The target was a core-binding (CB) domain-containing protein from the Microgenomates group: MPDTQSDSVKKDFIKYLDSLGLSPRSHKNYRSDLGYFLSWTILRIRSFGAYVESLTEVVPFLNKDLGREFKNYMTENSVPSKTINRRLSTLRHLSKFLTQSHVVDKDFAGGIENISSNYNKRPGINPVFNDFRSFLESEKVSPNTIKNYLSDIRHFLAWLENDNKQTGNLTN

The starting design was a 68-residue minibinder: GMTFEEVQEEVAKKIEEYLEEVRREGREEGYSEEEIEARVKGIRHTLTLLAPPISAYVQDQLEAEEEQ

Co-folded model of the target and the binder:
Amino acid sequence: MPDTQSDSVKKDFIKYLDSLGLSPRSHKNYRSDLGYFLSWTILRIRSFGAYVESLTEVVPFLNKDLGREFKNYMTENSVPSKTINRRLSTLRHLSKFLTQSHVVDKDFAGGIENISSNYNKRPGINPVFNDFRSFLESEKVSPNTIKNYLSDIRHFLAWLENDNKQTGNLTN
Amino acid sequence: GMTFEEVQEEVAKKIEEYLEEVRREGREEGYSEEEIEARVKGIRHTLTLLAPPISAYVQDQLEAEEEQ
């Protein structure tokens, strides 16, 4: 079952990162940021009705609009400016690699500027549940089933937040 | 902070802990083992299907707490 080799673009990007002579911490951060970006991108693409599972399958959808949407998503979720800018740096490395490897013909991260350090505002709405709903709708899940799935996610997240406050397992 | 991969591993662990709580609550409410496992199976399916974006949300919350 060699399914891990189906994401050849991801494996090649990791090799590209290895070639840059990065500190272990920087390499760890870029891999983490890649995982975060993929989780968002895959959900976003699936919400449009296209089934993807890997960076290789995501590549045809990469464009400047998607790059700007990623930045906007993070600002709407009140992600700290330092974290946003680190993730945008990872995206720029990915775009450079894909362009240099002739996998894409345009720099999809071009023109995406870093966020100011004084951005750190916290809007009151969490839009991630809209993406969950849109994905489930694109999979033609019935409205009652979608309602139940979103309720299950909300209950889990509420339980997890309370558990973390009592144990600190995720932050301490 | 935790890397995304570390958050994914912890979320997977916490999903199973949460399912044990769902079982405990189901027994307290008088449901049969068959009914409880059907509910648990449905919840596991949902959380596993969306585990990567759930992990991204969790990572964002953890990093927001560190900035405070």

The binder's two helices spanned a largely hydrophobic target surface, including Phe132, Ile153, Phe156 and Trp159, and a more polar patch around Tyr36, Thr83, Arg86 and Arg87. All structures, gains, losses and ties here were computed, not measured. Each mutant was built on and compared with the best design so far, called the reference.

## Mutant 1: position 57

Phenylalanine went in place of binder Tyr57, which hydrogen-bonded to target Asn126 and lay against Leu157. Binding was predicted to persist about unchanged. The new ring touched target Val128 and Leu157, suggesting that the hydrogen bond was dispensable. The starting design remained the reference.

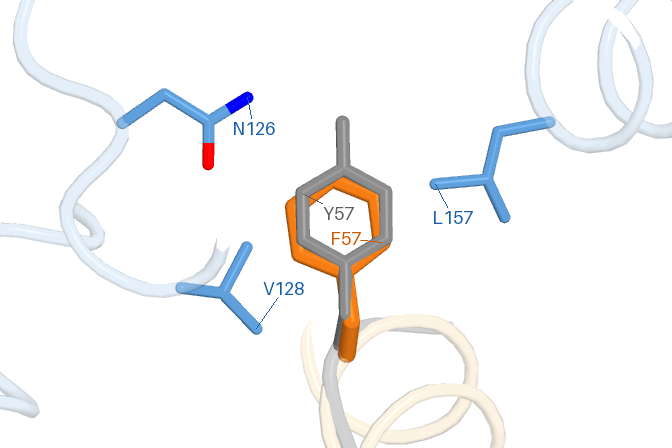
Phenylalanine (orange) in place of binder Tyr57 (gray), with target Asn126, Val128 and Leu157 in blue. Here and below, any dashes link polar atoms that lie close in one sampled model; the description keeps to bonds found in a majority of the models.

## Mutant 2: positions 17, 18, 56 and 65

This mutant had tryptophan in place of Glu17, valine in place of Tyr18, serine in place of Ala56 and threonine in place of Glu65. On the target, the old residues respectively met Trp159; His155, Phe156 and Trp159; Tyr36; and, faintly, Asn164 and Thr171.

The computed verdict was a large loss. The binder could not be placed reliably, so there were no new contacts to interpret.

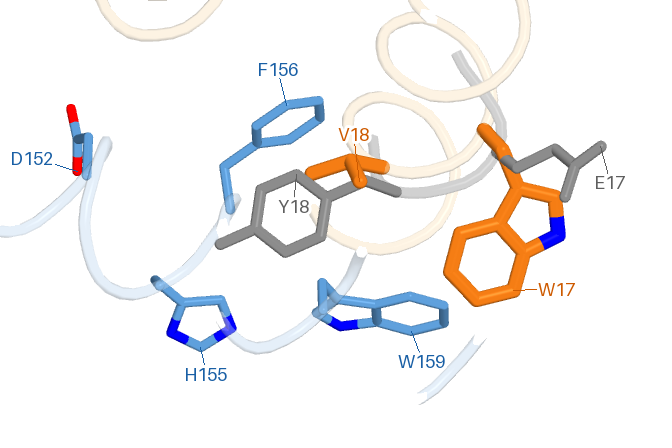
Valine in place of Tyr18 and tryptophan in place of Glu17, near target His155, Phe156 and Trp159.

## Mutant 3: position 63

Serine went in place of Glu63, which hydrogen-bonded to target Thr83 and formed a salt bridge with Arg86. The modelled interaction suffered. Serine touched only target Pro80, probably because a short, neutral side chain could neither reach the threonine nor complement the arginine.

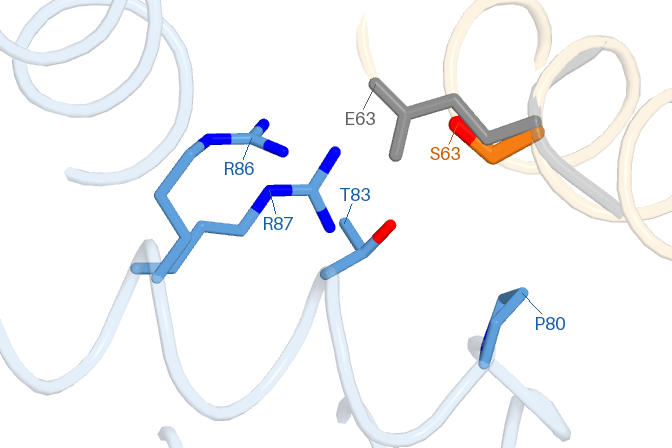
Serine in place of Glu63, with target Pro80, Thr83 and Arg86.

## Mutant 4: position 15

Methionine went in place of Ile15, which rested on target Phe156. Carrying it, the binder was predicted to match the reference. Methionine met the same ring, so either hydrophobic side chain seemed adequate.

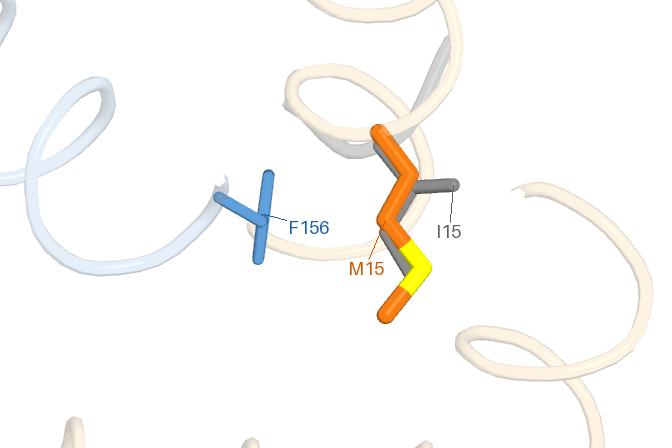
Methionine in place of Ile15, beside target Phe156.

## Mutant 5: position 17

Phenylalanine went in place of Glu17, which touched target Trp159 and sat near the like-charged Asp163. Binding was expected to hold steady. Phenylalanine kept the tryptophan contact and removed the charge, suggesting that the repulsion had cost little.

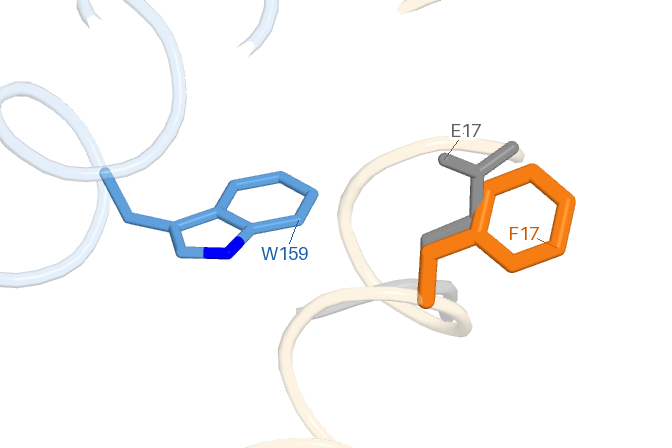
Phenylalanine in place of Glu17, beside target Trp159.

## Mutant 6: position 68

Tryptophan went in place of Gln68, the binder's terminal residue, which had no lasting target contact. The prediction was essentially no change. Tryptophan found no steady partner either, which likely left its large surface unused.

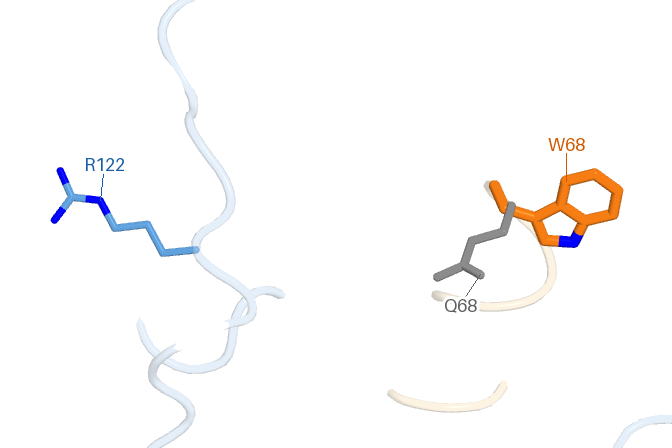
Tryptophan in place of Gln68, with target Arg122.

## Mutant 7: position 46

Valine went in place of Thr46, on the second helix against target Tyr149 and Ile153. The predicted interaction benefited, and this became the reference.

Valine kept both partners, and exchanging a hydroxyl for a methyl plausibly suited their nonpolar surfaces. Binder Ile43 and His45 also picked up target Asp152 and Tyr149, respectively, while binder Pro52 left target Ser39.

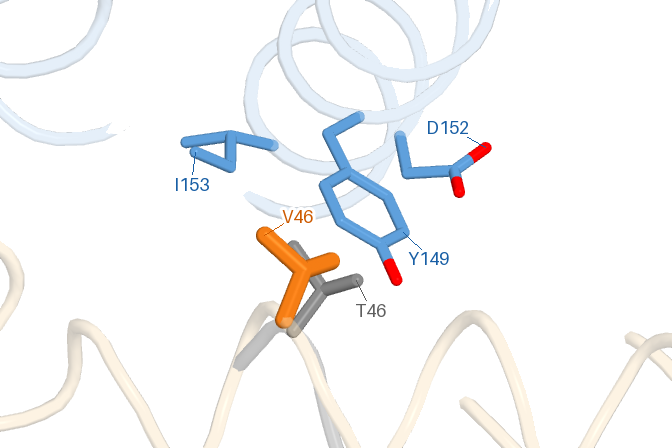
Valine in place of Thr46, with target Tyr149, Asp152 and Ile153.

## Mutant 8: position 39

Lysine went in place of Arg39, which had initially paired with target Asp152 but had no stable partner in the reference. With lysine, the binder was about unchanged in predicted binding. It made no steady contact either, consistent with a peripheral position.

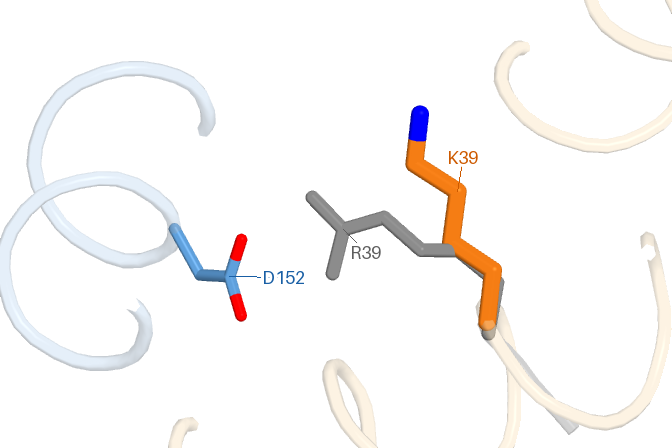
Lysine in place of Arg39, with target Asp152.

## Mutant 9: position 54

Phenylalanine went in place of Ile54, which sat against target Phe132 and Ile153. Binding was predicted to strengthen, and the mutation was carried forward.

The binder shifted, and the ring met target Ile125, Leu157 and Leu160. Binder Leu49 and Leu50 gained target Phe132 and Ile153, respectively, although binder Val11 and Lys14 lost target Phe156. The larger side chain probably filled this hydrophobic stretch better.

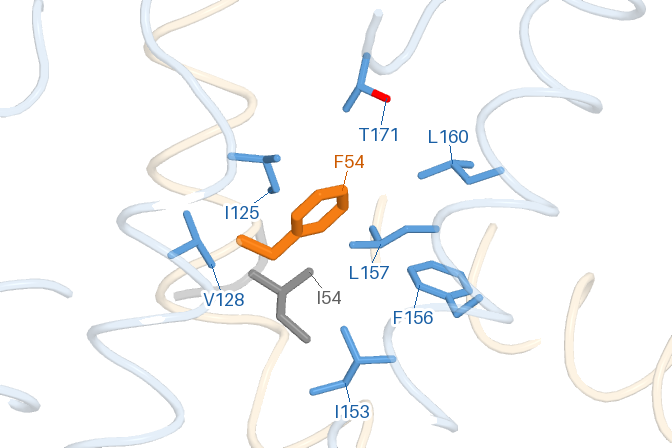
Phenylalanine in place of Ile54, with target Ile125, Ile153, Leu157 and Leu160.

## Mutant 10: position 50

Phenylalanine went in place of Leu50, which contacted target Phe132 and Ile153. The computed call was a loss. The ring kept both partners and added target Val128 and Leu157, so the contacts did not explain the result.

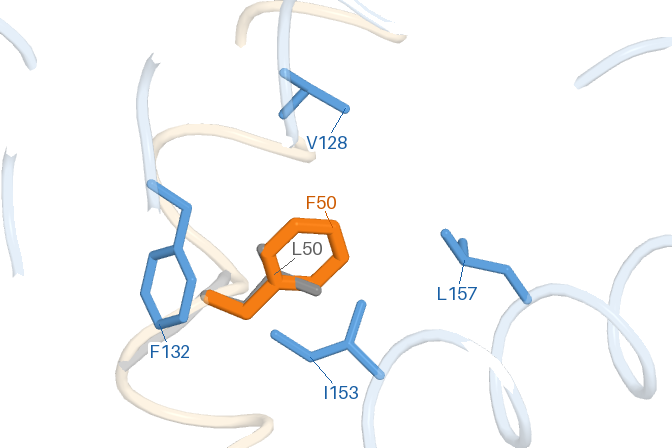
Phenylalanine in place of Leu50, among target Val128, Phe132, Ile153 and Leu157.

## Mutant 11: position 56

Leucine went in place of Ala56, which touched target Tyr36. The modelled interaction was essentially unaffected. Leucine additionally reached target Trp40, but binder Phe54 and Tyr57 lost target Ile125, perhaps cancelling any benefit.

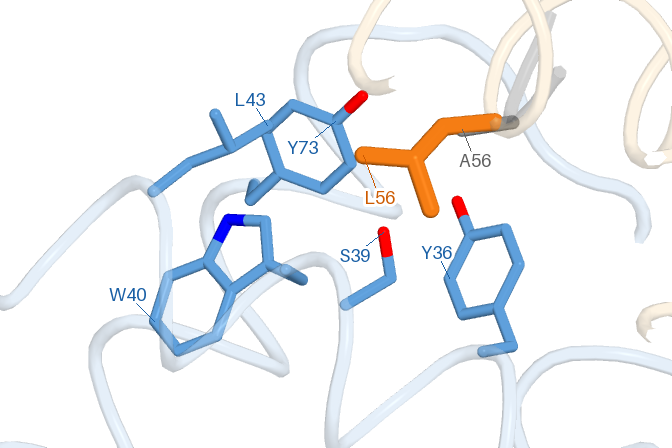
Leucine in place of Ala56, near target Tyr36 and Trp40.

## Mutant 12: position 53

Leucine went in place of Pro53, which lay against target Leu43. Carrying it, the binder was impaired in predicted binding. Leucine added target Asp131 and Phe132, while binder Phe54 and Tyr57 lost target Ile125. Those losses had been tolerated in mutant 11, so proline's compact shape or backbone constraint may have mattered.

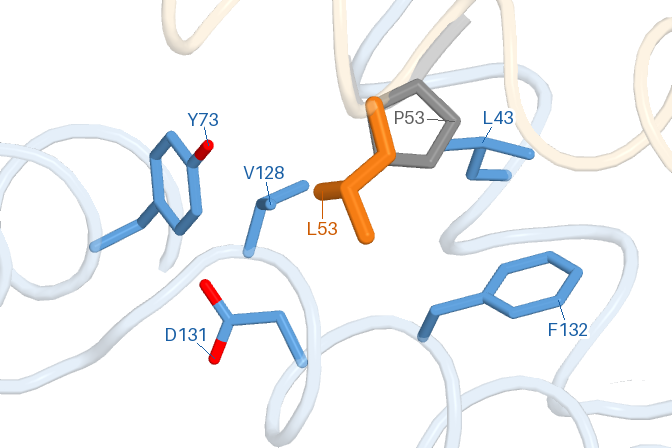
Leucine in place of Pro53, with target Leu43, Asp131 and Phe132.

## Mutant 13: positions 15, 50, 56 and 61

This mutant combined methionine in place of Ile15, phenylalanine in place of Leu50, leucine in place of Ala56 and glutamate in place of Gln61. The first three old residues touched target Phe156; Phe132 and Ile153; and Tyr36. The glutamine hydrogen-bonded to the backbone of target Pro123.

Binding was expected to tighten, and all four mutations entered the reference. Glu61 formed a salt bridge with target Arg122. The other three kept their partners, with binder Phe50 adding target Val128 and binder Leu56 adding target Trp40. Since those three had been neutral or harmful singly, the charge pair was a tempting explanation, but no mutant isolated it.

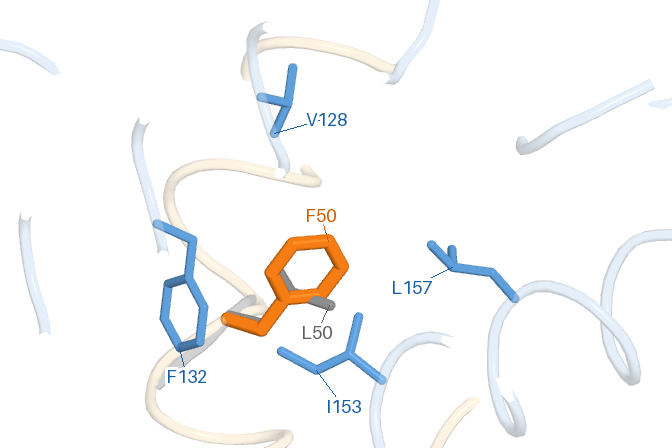
Phenylalanine in place of Leu50, with target Val128, Phe132 and Ile153.

## Mutant 14: positions 18, 46, 52 and 61

The mutations were valine in place of Tyr18, tryptophan in place of Val46, and tyrosine in place of both Pro52 and Glu61. The old target partners were, respectively, His155, Phe156 and Trp159; Tyr149 and Ile153; Leu43; and Arg122.

The prediction was a heavy loss. In a shifted pose, Val18 met target Tyr149, Trp46 met target Phe135, Tyr52 met target Met1, Ser39 and Ile42, and Tyr61 met target Glu161. Salt bridges to target Arg122 and Asp163 disappeared. Redistributing so much bulk probably spoiled the fit, though no single mutation could be blamed.

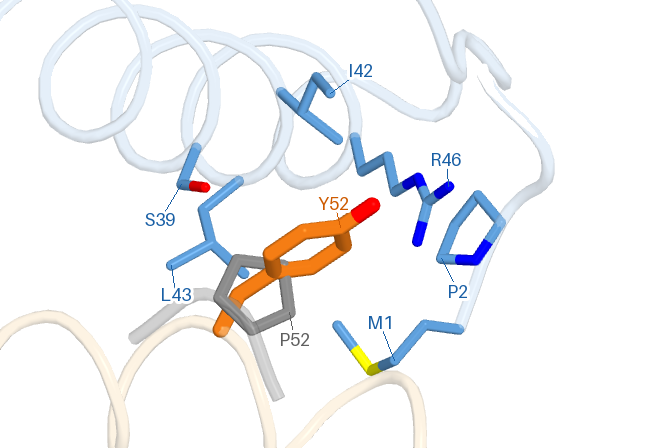
Tyrosine in place of Pro52, near target Met1, Ser39 and Ile42, with the old binder overlaid on the new pose.

## Mutant 15: positions 15, 21, 46 and 57

Isoleucine went in place of Met15, serine in place of Glu21, threonine in place of Val46 and phenylalanine in place of Tyr57. In order, the old residues touched target Phe156; Trp159, marginally; Tyr149 and Ile153; and Gly124, Ile125 and Val128.

The computed interaction was little affected, and the reference stood. Each replacement kept the same partners, which likely explained the tie. Valine's earlier advantage at position 46 may have depended on context or been offset here.

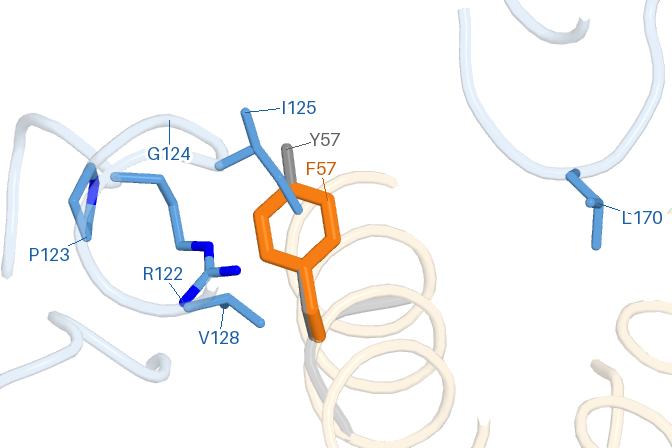
Phenylalanine in place of Tyr57, with target Gly124, Ile125 and Val128.

## Mutant 16: position 63

Glycine went in place of Glu63, still paired with target Thr83 and Arg86. With glycine, the binder fell behind the reference in predicted binding. The pose moved, and glycine only grazed target Leu170 and Thr171. As with serine, losing the carboxylate's interactions was the likely cause.

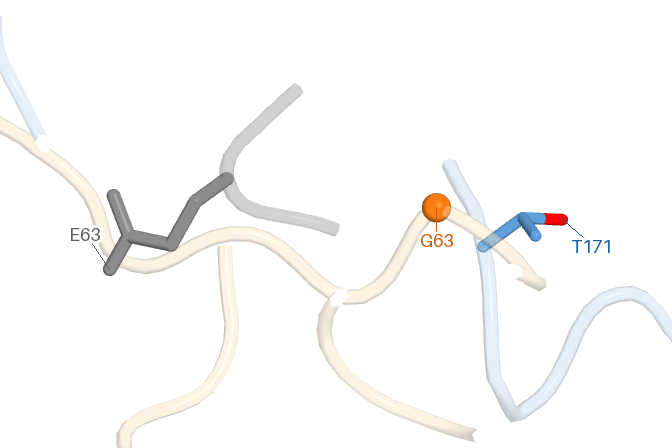
Glycine in place of Glu63, near target Thr171, with the old binder overlaid on the new pose.

## Mutant 17: positions 14, 45, 60 and 61

This mutant had tyrosine in place of Lys14, valine in place of both His45 and Asp60, and glutamine in place of Glu61. The histidine had touched target Tyr149, while the lysine, aspartate and glutamate formed salt bridges with target Asp163, Arg87 and Arg122, respectively.

Binding was predicted to weaken sharply. Tyr14 lay against target Leu160, Thr167 and Leu170, and the other replacements stayed near old neighbours. However, those salt bridges vanished, and binder Glu63 traded target Thr83 and Arg86 for Arg87. The combined loss of charge pairing was a plausible cause.

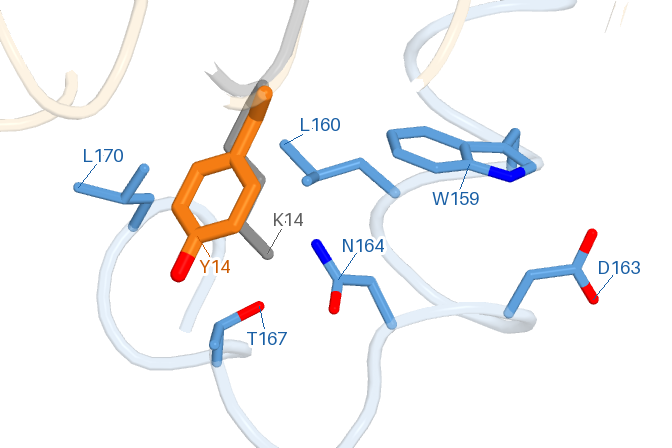
Tyrosine in place of Lys14, with target Leu160, Asp163, Thr167 and Leu170.

## Mutant 18: position 57

Isoleucine went in place of Tyr57, which lay along target Gly124, Ile125 and Val128. The computed call was no real change. Isoleucine met target Asn126 and Phe129 instead, suggesting that this position could pack in several ways.

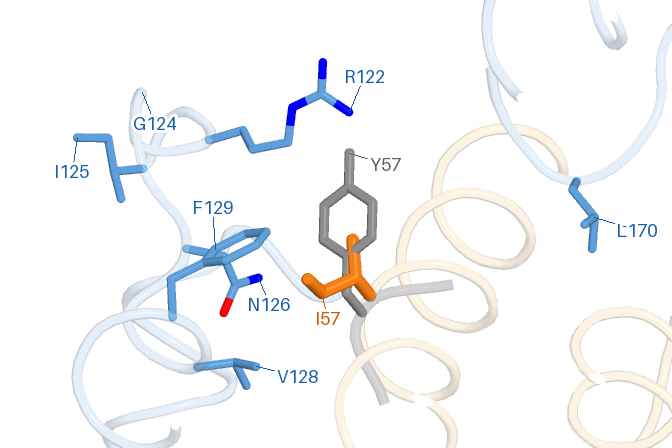
Isoleucine in place of Tyr57, with target Ile125, Asn126, Val128 and Phe129.

## Mutant 19: positions 21, 46, 54 and 59

Serine went in place of Glu21, threonine in place of Val46, isoleucine in place of Phe54 and phenylalanine in place of Gln59. The old target partners were, respectively, Trp159, faintly; Tyr149 and Ile153; Ile125, Leu157, Leu160 and Thr171; and Tyr36.

The predicted interaction suffered. Ser21 and Phe59 kept the same neighbours, Thr46 added a hydrogen bond to target Asp152, and Ile54 moved to target Phe129, Ile153 and Phe156. Losing the ring at 54 was a likely contributor, given mutant 9, but was not isolated here.

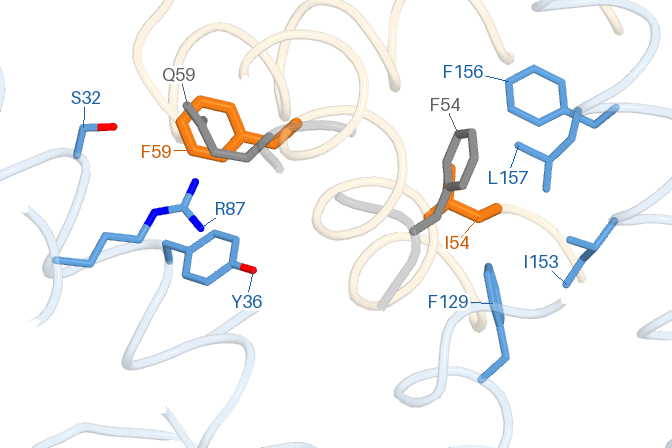
Isoleucine in place of Phe54 and phenylalanine in place of Gln59, with target Tyr36, Phe129, Ile153 and Phe156.

## What the predictions favored

The best design was mutant 13, far ahead of the start in predicted binding: GMTFEEVQEEVAKKMEEYLEEVRREGREEGYSEEEIEARVKGIRHVLTLFAPPFSLYVQDELEAEEEQ

It carried Met15, Val46, Phe50, Phe54, Leu56 and Glu61, and its interface was modelled with confidence.

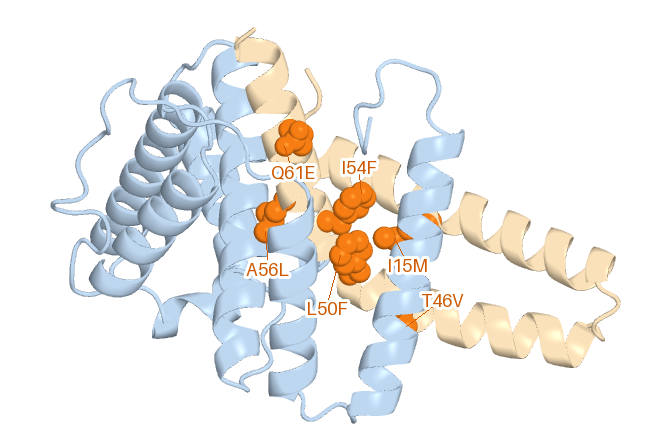
The final complex, with the target pale blue, the binder pale orange and side chains changed from the start as orange spheres.

The predictions favored a hydrophobic face on the binder's second helix, with phenylalanine at 54 against target Ile125, Leu157 and Leu160 and, less consistently, valine at 46 against target Tyr149 and Ile153. Phenylalanine at 50 was favored only within a combination. On the first helix, Met15 and Tyr18 covered the aromatic patch around target Phe156.

Around that core, they favored complementary charges. Glutamate at 63, facing target Thr83 and Arg86, had the clearest support, while the evidence for binder Lys14, Asp60 and Glu61 came from combined mutations. Binder positions 15, 17, 39, 56, 57 and 68 tolerated the single mutations tried. The changes to avoid were shortening Glu63, putting leucine in place of Pro53, stripping several salt bridges at once, and possibly shrinking Tyr18, a mutation shared by two large predicted losses.